The target is ribosome maturation factor RimM from Cytophagia, or possibly one domain of it.

Target sequence: MAVTEYFELGTLSKPHGIKGAFHVYLDVDDPEEYEDLDAVFLQLGNEMVPYFITDLQIRSNLNLLSLEGIETLDAAKELVGVKLFLPVSMLPKLKDNQFYYHEIVGYQVIDKHHGPLGTVKEVYSTGAQDVLVMNYQSKEVLIPLMDAIIPKVDKKNQVIHSVLPDGLLEVYLDDAN

Starting minibinder sequence: MSEENLEFLYEFMYYGLKEIKAAEKMGSVKEARRRLAAVEDEYAEELARRGIDPEEVEQVVAWNKLPIKRMEERLRAQ

Predicted structure:
């Protein structure tokens, strides 16, 4: 339990040039938040191995990464496909009722009126309205991430507290026309 | 927002979803869009009269369109 928790930042996708640089895929919401990053962990076998970043260029269609000690094409080729991680402690701190969308996958949904329901499958972002997709009774139930409908997230117990509008759940459960 | 206005917004949400699920049983994206547009038209004047925040109305509209998008994606994959 005292083990450092990590989150996946991205993947080394292919070599760039002959001096050991990489094209890197950054699998995060806001890549530009990381442009001043000084180090990154590479998952090598069963180990998280830290590397210092010597250059990181974040562009609209291209992210380039250079690592200390990786200075030739041959060295870069050996690391293609390696996943990149950062400690969870480097994520921005959130207010008590705020969360990262990846964090709540698998949480139990408990509704004020219906009691325990299903579990969170995923969060969809539509730009105008984020939607929590819940697995319940072998169905996907789409729940708006609106404050009135999802007033509380309990990270300690991994619970989403909901107040579903009357009739919404039943539309997904019934075949009524 | 008052409790009455929130309940009215939820009524709009419910009827939009109900019509989309009915159209989903018919397998018709076109019918789902038509039915949702009809519900939006039916509720537009009263939503405005109640002064319900246009941003909250837009959020409900966006949420109602997601089942149609997922239905369309499912049918294209067949």
């Amino acid at each position: 339990m005292a083990v450092t928790e990590y989150f996946e930042l991205g993947t080394l996708s292919k070599p760039h040039g002959i001096k050991g640089a990489f094209h890197v895929y950054l699998d995060v919401d806001d890549p530009e938040e990381y442009e001043d990053l000084d180090a990154v962990f590479l998952q090598l076998g069963n180990e998280m191995v830290p590397y210092f970043i010597t250059d990181l260029q974040i562009r609209s269609n291209l992210n380039l990464l250079s690592l200390e000690g990786i200075e030739t094409l041959d060295a870069a080729k050996e690391l293609v496909g390696v996943k990149l991680f950062l400690p969870v402690s480097m994520l921005p701190k959130l207010k008590d009722n705020q969360f990262y969308y990846h964090e709540i996958v698998g949480y139990q949904v408990i509704d004020k009126h219906h009691g325990p329901l299903g579990t969170v499958k995923e969060v969809y972002s539509t730009g105008a309205q984020d939607v929590l997709v819940m697995n319940y009774q072998s169905k996907e139930v789409l729940i708006p991430l609106m404050d009135a409908i999802i007033p509380k997230v309990d990270k300690k117990n991994q619970v989403i507290h909901s107040v579903l509008p009357d009739g919404l759940l039943e539309v997904y459960l019934d075949d009524a026309n | 927002m008052s409790e009455e206005n929130l309940e009215f917004l939820y009524e709009f949400m419910y009827y939009g979803l109900k019509e989309i699920k009915a159209a989903e049983k018919m397998g018709s994206v076109k019918e789902a869009r038509r039915r949702l547009a009809a519900v939006e038209d039916e509720y537009a004047e009263e939503l405005a009269r109640r002064g319900i925040d246009p941003e909250e109305v837009e959020q409900v509209v966006a949420w109602n369109k997601l089942p149609i998008k997922r239905m369309e994606e499912r049918l294209r994959a067949q």

All structures and binding outcomes here were computed, not measured.

## Trial 1: Tyr10→Trp

Tyr10, in the binder's first helix, rested against the target's Ile149 and Pro165. With tryptophan there, the design ranked worse than the start, which remained the running best. The model could not place the variant reliably, so crowding by the larger ring is only a guess.

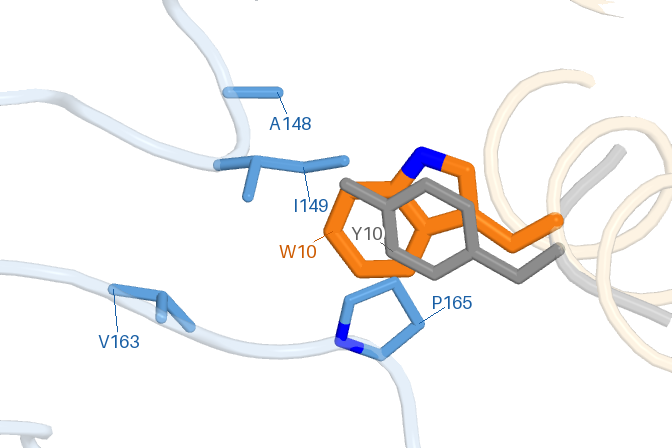
Tyr10→Trp beside the target's Ala148, Ile149, Val163 and Pro165, with the old side chain gray, the new one orange and target residues blue. Dashes in these pictures mark polar contacts in a single prediction; the description keeps to bonds found in a majority of the models.

## Trial 2: Tyr10→Ile

The same tyrosine, lying on the target's Ile149 and Pro165, became isoleucine. The predicted effect was negative, and the replacement was dropped. No dependable complex emerged, but a short, branched side chain may cover this nonpolar patch less well than tyrosine does.

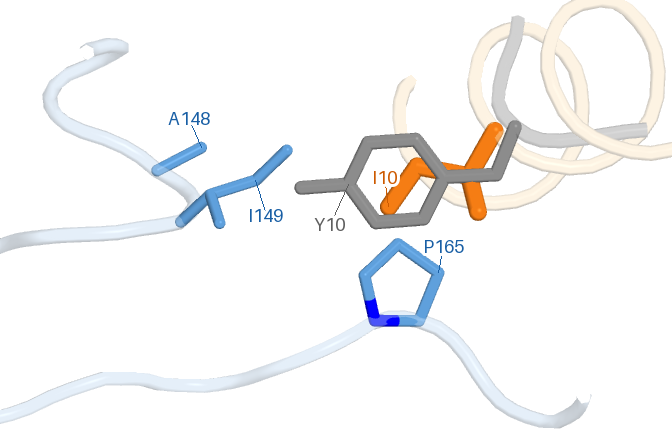
Tyr10→Ile with the target's Ala148, Ile149 and Pro165.

## Trial 3: Lys18→Ala/Lys21→Arg

In the first helix, Lys18 grazed the target's Val171 and Asn177, while Lys21 leaned on its Val171 and Tyr172. The variant was inferior by the score and was discarded. Its placement was uncertain, and neither replacement can be blamed individually.

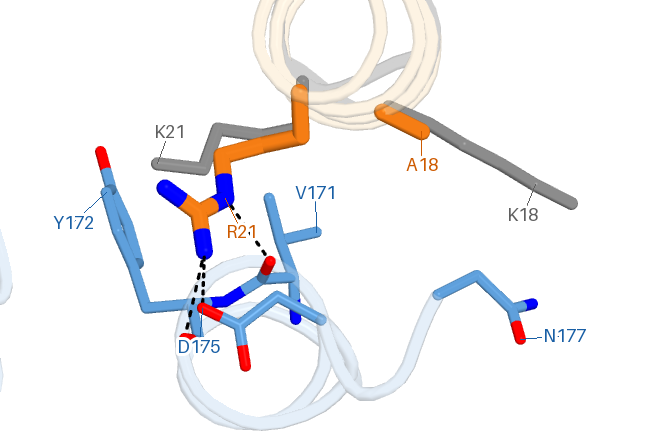
Lys18→Ala/Lys21→Arg near the target's Val171, Tyr172, Asp175 and Asn177.

## Trial 4: Pro67→Trp/Arg70→Tyr

Both positions lie in the binder's third helix. Pro67 touched the target's Leu142. Arg70 formed salt bridges with the target's Glu122 and Glu140 and lay along Tyr124 and Leu142, close to the like-charged Lys121.

By the model, this pair was less likely to bind, and it was not kept. There was no trustworthy structure to inspect. Tyrosine cannot form salt bridges, which could have mattered, as could tryptophan's bulk.

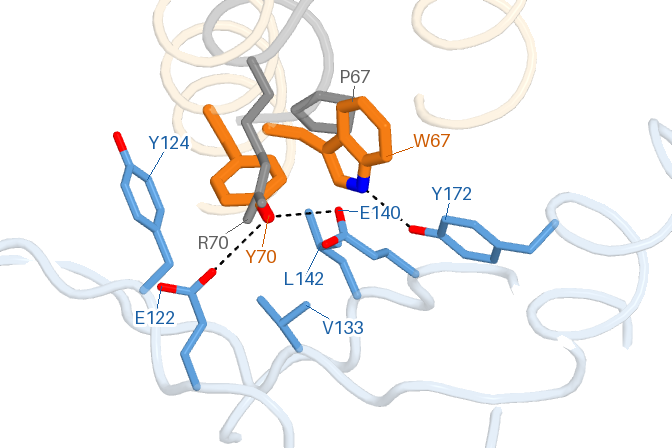
Pro67→Trp/Arg70→Tyr with the target's Glu122, Tyr124, Glu140, Leu142 and Tyr172.

## Trial 5: Leu17→Ile

The binder's Leu17 sat against the target's Val171 and Tyr172. Its isomer ranked worse, so leucine stayed. The binding arrangement was left unresolved. Isoleucine branches closer to the backbone, which may have spoiled the fit or made the helix less favorable.

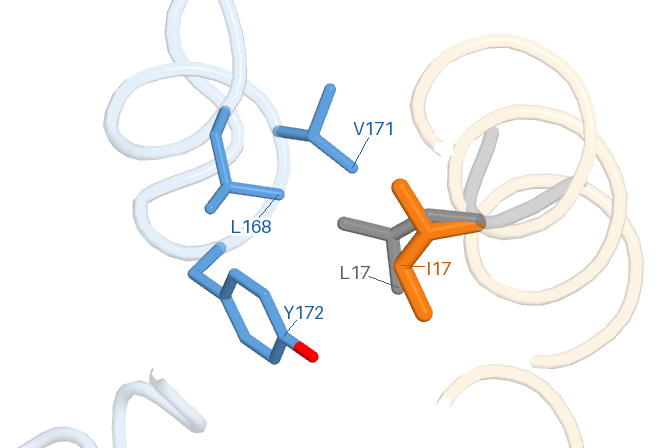
Leu17→Ile beside the target's Leu168, Val171 and Tyr172.

## Trial 6: Leu6→Ile/Ala62→Val

Leu6, in the first helix, brushed the target's Ala148, and Ala62, in the third, just reached its Thr126, Ala128 and Gln129. The predicted effect was negative, and both replacements were dropped. No credible complex was available to explain this, though both new residues are β-branched and generally suit helices less well than the originals.

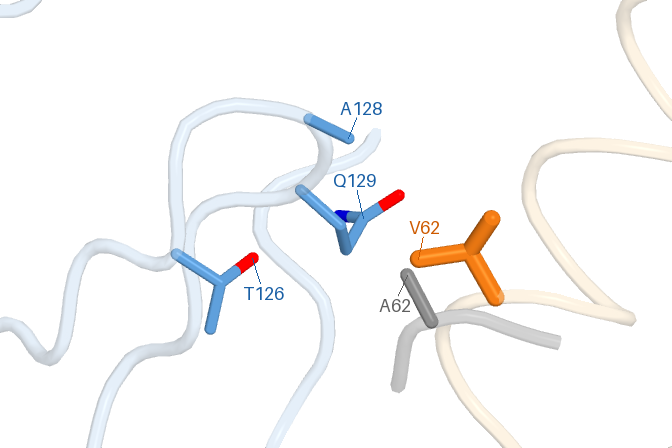
Ala62→Val with the target's Thr126, Ala128 and Gln129.

## Trial 7: Lys18→Arg

The binder's Lys18, in light contact with the target's Val171 and Asn177, was now replaced alone. The design ranked about level with the running best and was not adopted. Arginine only skimmed Val171, so one long, positive side chain apparently served as well as another at this edge.

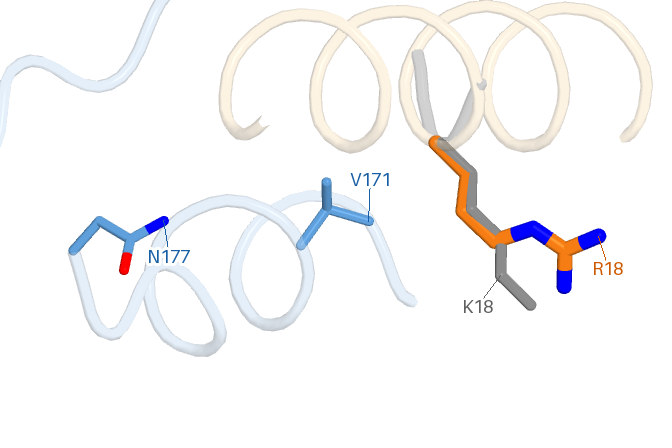
Lys18→Arg near the target's Val171 and Asn177.

## Trial 8: Tyr15→Glu

Tyr15, in the first helix, had no consistent contact with the target. Glutamate was inferior by the score, leaving the start as the running best. The variant could not be positioned with confidence, and contacts do not explain the loss. An effect on the binder's own fold is possible.

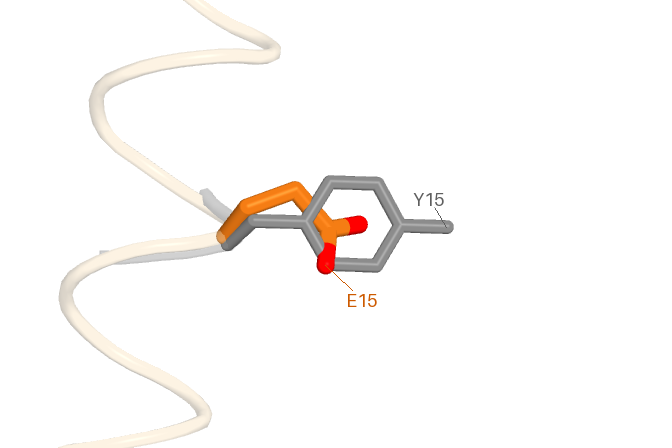
Tyr15→Glu, with the variant laid onto the earlier design's pose and no target residue close enough to draw.

## Trial 9: Tyr14→Lys/Asn64→Met

Tyr14, in the first helix, lay over the target's Gly167 and Val171, while Asn64, in the third, made no lasting target contact. By the model, the variant was far more likely to bind, and it became the running best.

Lys14 hydrogen-bonded to the backbone of the target's Asp166 and ran along Asp166, Gly167 and Leu168. The binder's Lys18 settled onto Val171 as its Lys21 left that residue, and Met64 still had no stable contact.

Lysine plausibly suits this spot because its carbon chain can lie on the surface while its amino group reaches a backbone oxygen. Methionine might also have helped by stabilizing the helix, and the two were never tested separately.

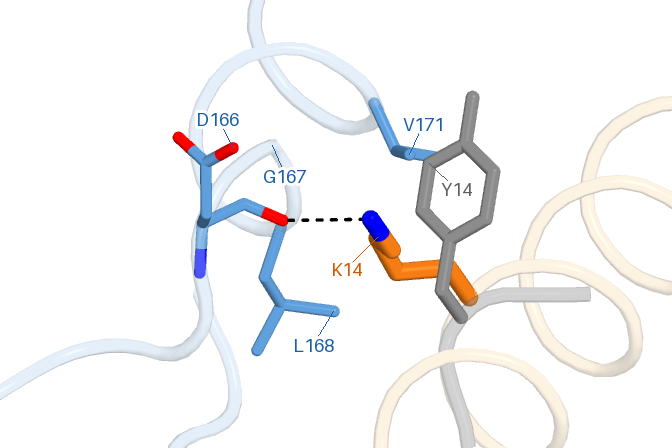
Tyr14→Lys with the target's Asp166, Gly167, Leu168 and Val171.

## Trial 10: Tyr10→Asp/Arg70→His

In the running best, Tyr10 still covered the target's Ile149 and Pro165, and Arg70 paired with its Glu122 and Glu140. The double replacement ranked far worse and was discarded.

The binder shifted, and Asp10 merely grazed the target's Asp166. His70 hydrogen-bonded to the target's Tyr124 and Glu140 and touched Tyr124 and Leu142, but the salt bridges were gone. The binder's Lys14 also lost its hydrogen bond. Putting a charge at a nonpolar patch and removing one beside the glutamates could each have contributed.

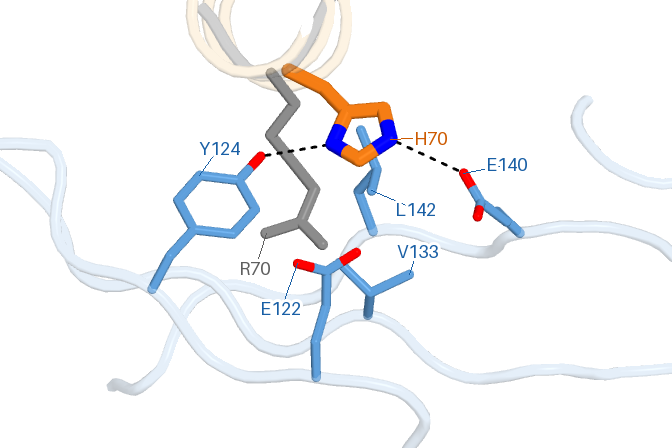
Arg70→His with the target's Glu122, Tyr124, Glu140 and Leu142, the old binder laid onto the new pose.

## Trial 11: Tyr10→Trp

Tryptophan again replaced the tyrosine lying on the target's Ile149 and Pro165, this time with Lys14 and Met64 in the binder. The predicted effect was negative, so tyrosine stayed. Trp10 kept those contacts and also reached the target's Met146 and Ala148. Covering more surface was evidently not enough, and the contacts do not account for the decline.

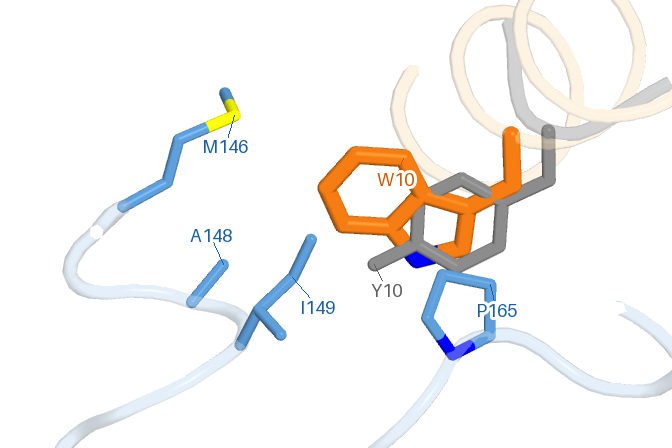
Tyr10→Trp against the target's Met146, Ala148, Ile149 and Pro165.

## Trial 12: Pro67→Asn

The binder's Pro67, which rested on the target's Leu142, became asparagine. This design was far superior by the score and took over as the running best.

Asn67 retained Leu142 and also met the target's Tyr172, forming a hydrogen bond with it. Elsewhere in the binder, Trp63 gained contact with Tyr172, Arg70 with Leu142, and Arg74 formed a salt bridge with Glu140, while Met13 left Pro144.

The small amide probably suited the tyrosine's hydroxyl. Removing proline, which lacks the backbone NH that a helix uses for hydrogen bonding, may also have let the third helix sit better.

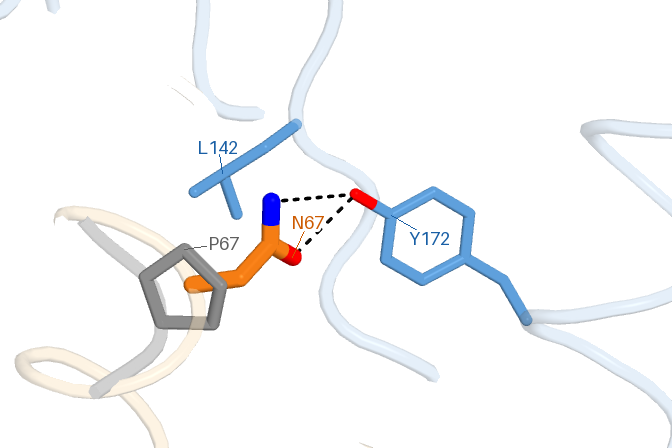
Pro67→Asn beside the target's Leu142 and Tyr172.

## Trial 13: Tyr10→Trp/Lys21→Leu

Tyr10 lay on the target's Ile149 and Pro165, and Lys21 on its Tyr172. The predicted effect of replacing both was roughly neutral, and the running best was unchanged.

Trp10 again extended to the target's Met146 and Ala148, and Leu21 touched both Val171 and Tyr172, although the binder's Asn67 no longer lay as closely against Tyr172. Leucine may have offset a cost of tryptophan, or the design with Asn67 may simply have tolerated the larger ring.

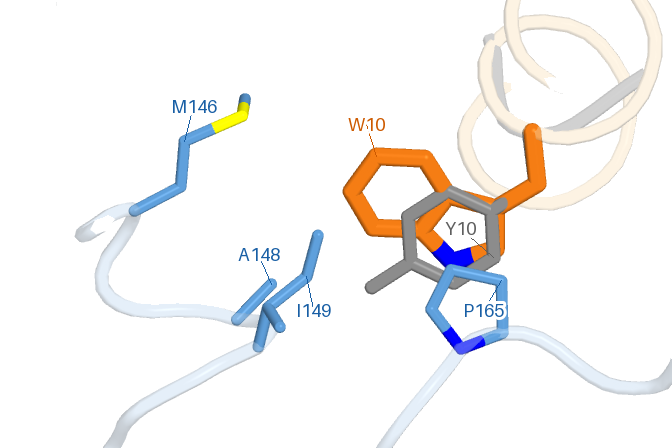
Tyr10→Trp with the target's Met146, Ala148, Ile149 and Pro165.

## Trial 14: Tyr10→Phe/Asn67→Pro

This pair removed the hydroxyl from Tyr10, over the target's Ile149 and Pro165, and restored proline where Asn67 touched Leu142 and bonded to Tyr172. The model judged it far less likely to bind, and it was dropped.

Phe10 kept the tyrosine's contacts, but Pro67 hardly reached Leu142. The binder's Trp63 lost Tyr172, and its Lys14 lost the bond to Asp166. Given trial 12, proline is the likelier cause, though a cost from phenylalanine cannot be excluded.

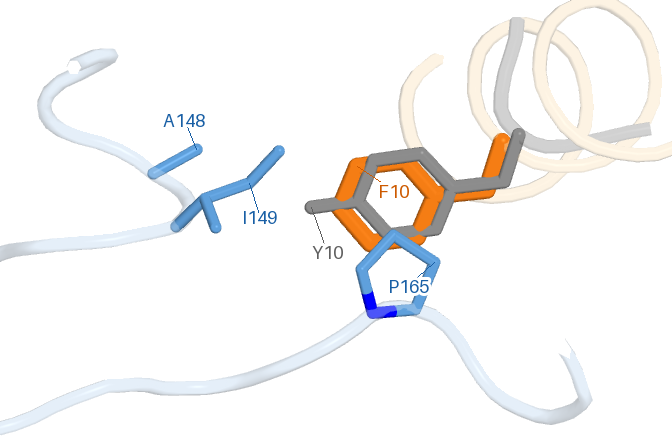
Tyr10→Phe with the target's Ala148, Ile149 and Pro165.

## Trial 15: Asn67→Met

The binder's Asn67, touching the target's Leu142 and hydrogen-bonded to Tyr172, became methionine. The design ranked worse, so asparagine was retained.

Met67 only brushed those residues and made no hydrogen bond, and the binder's Trp63 lost contact with Tyr172. Since methionine favors helices, this suggests that asparagine's advantage involved its polar side chain as well as any relief from proline.

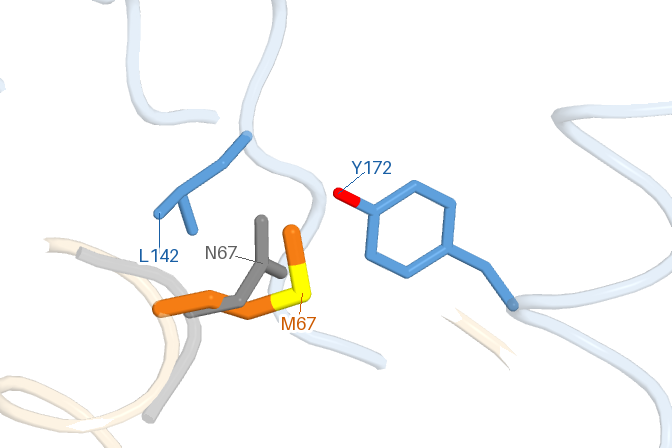
Asn67→Met near the target's Leu142 and Tyr172.

## Trial 16: Lys18→Gln

The binder's Lys18 now rested on the target's Val171. Glutamine was about equal by the score and was not carried forward. Gln18 kept that contact, and the binder's Met13 regained the target's Pro144. Positive charge at position 18 therefore seemed unnecessary.

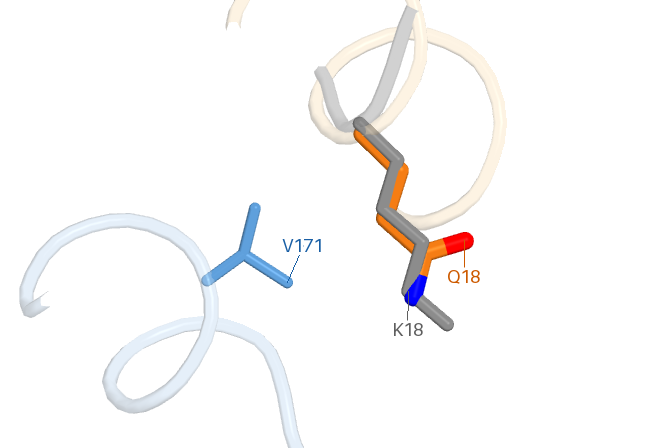
Lys18→Gln beside the target's Val171.

## The final design and what the target favors

The best design overall came from trial 12 and carried Tyr14→Lys/Asn64→Met/Pro67→Asn. It ranked far better than the start, with a confidently predicted interface.

Final sequence: MSEENLEFLYEFMKYGLKEIKAAEKMGSVKEARRRLAAVEDEYAEELARRGIDPEEVEQVVAWMKLNIKRMEERLRAQ

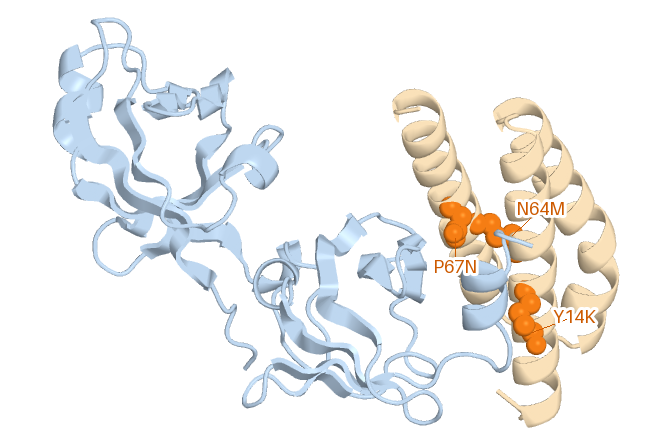
The whole final complex, with the target pale blue, the binder pale orange and side chains that differ from the start as orange spheres.

On the binder's first helix, the predictions favor tyrosine at position 10, over the target's Ile149 and Pro165, and leucine at 17, against Val171 and Tyr172. Lysine at 14 reached the backbone of the target's Asp166, though its predicted gain came together with Met64. Position 18 accepted other long polar side chains.

On the third helix, the clearest preference is for asparagine at 67, hydrogen-bonding to the target's Tyr172. The binder's Trp63 and Leu66, never varied, covered the nonpolar surface around the target's Val131 and Leu142, with Trp63 also bonding to the Leu142 backbone. Arginines at 70 and 74 supplied positive charge for the target's Glu140, and Arg70 for Glu122 as well. Arg70 was only replaced in pairs, but both ranked worse.

The predictions argue against proline or methionine at 67, isoleucine at 10 or 17, and glutamate at 15. Tryptophan at 10 never improved the ranking despite its wider reach, so well-placed polar groups beside the existing nonpolar contacts look more promising than added bulk.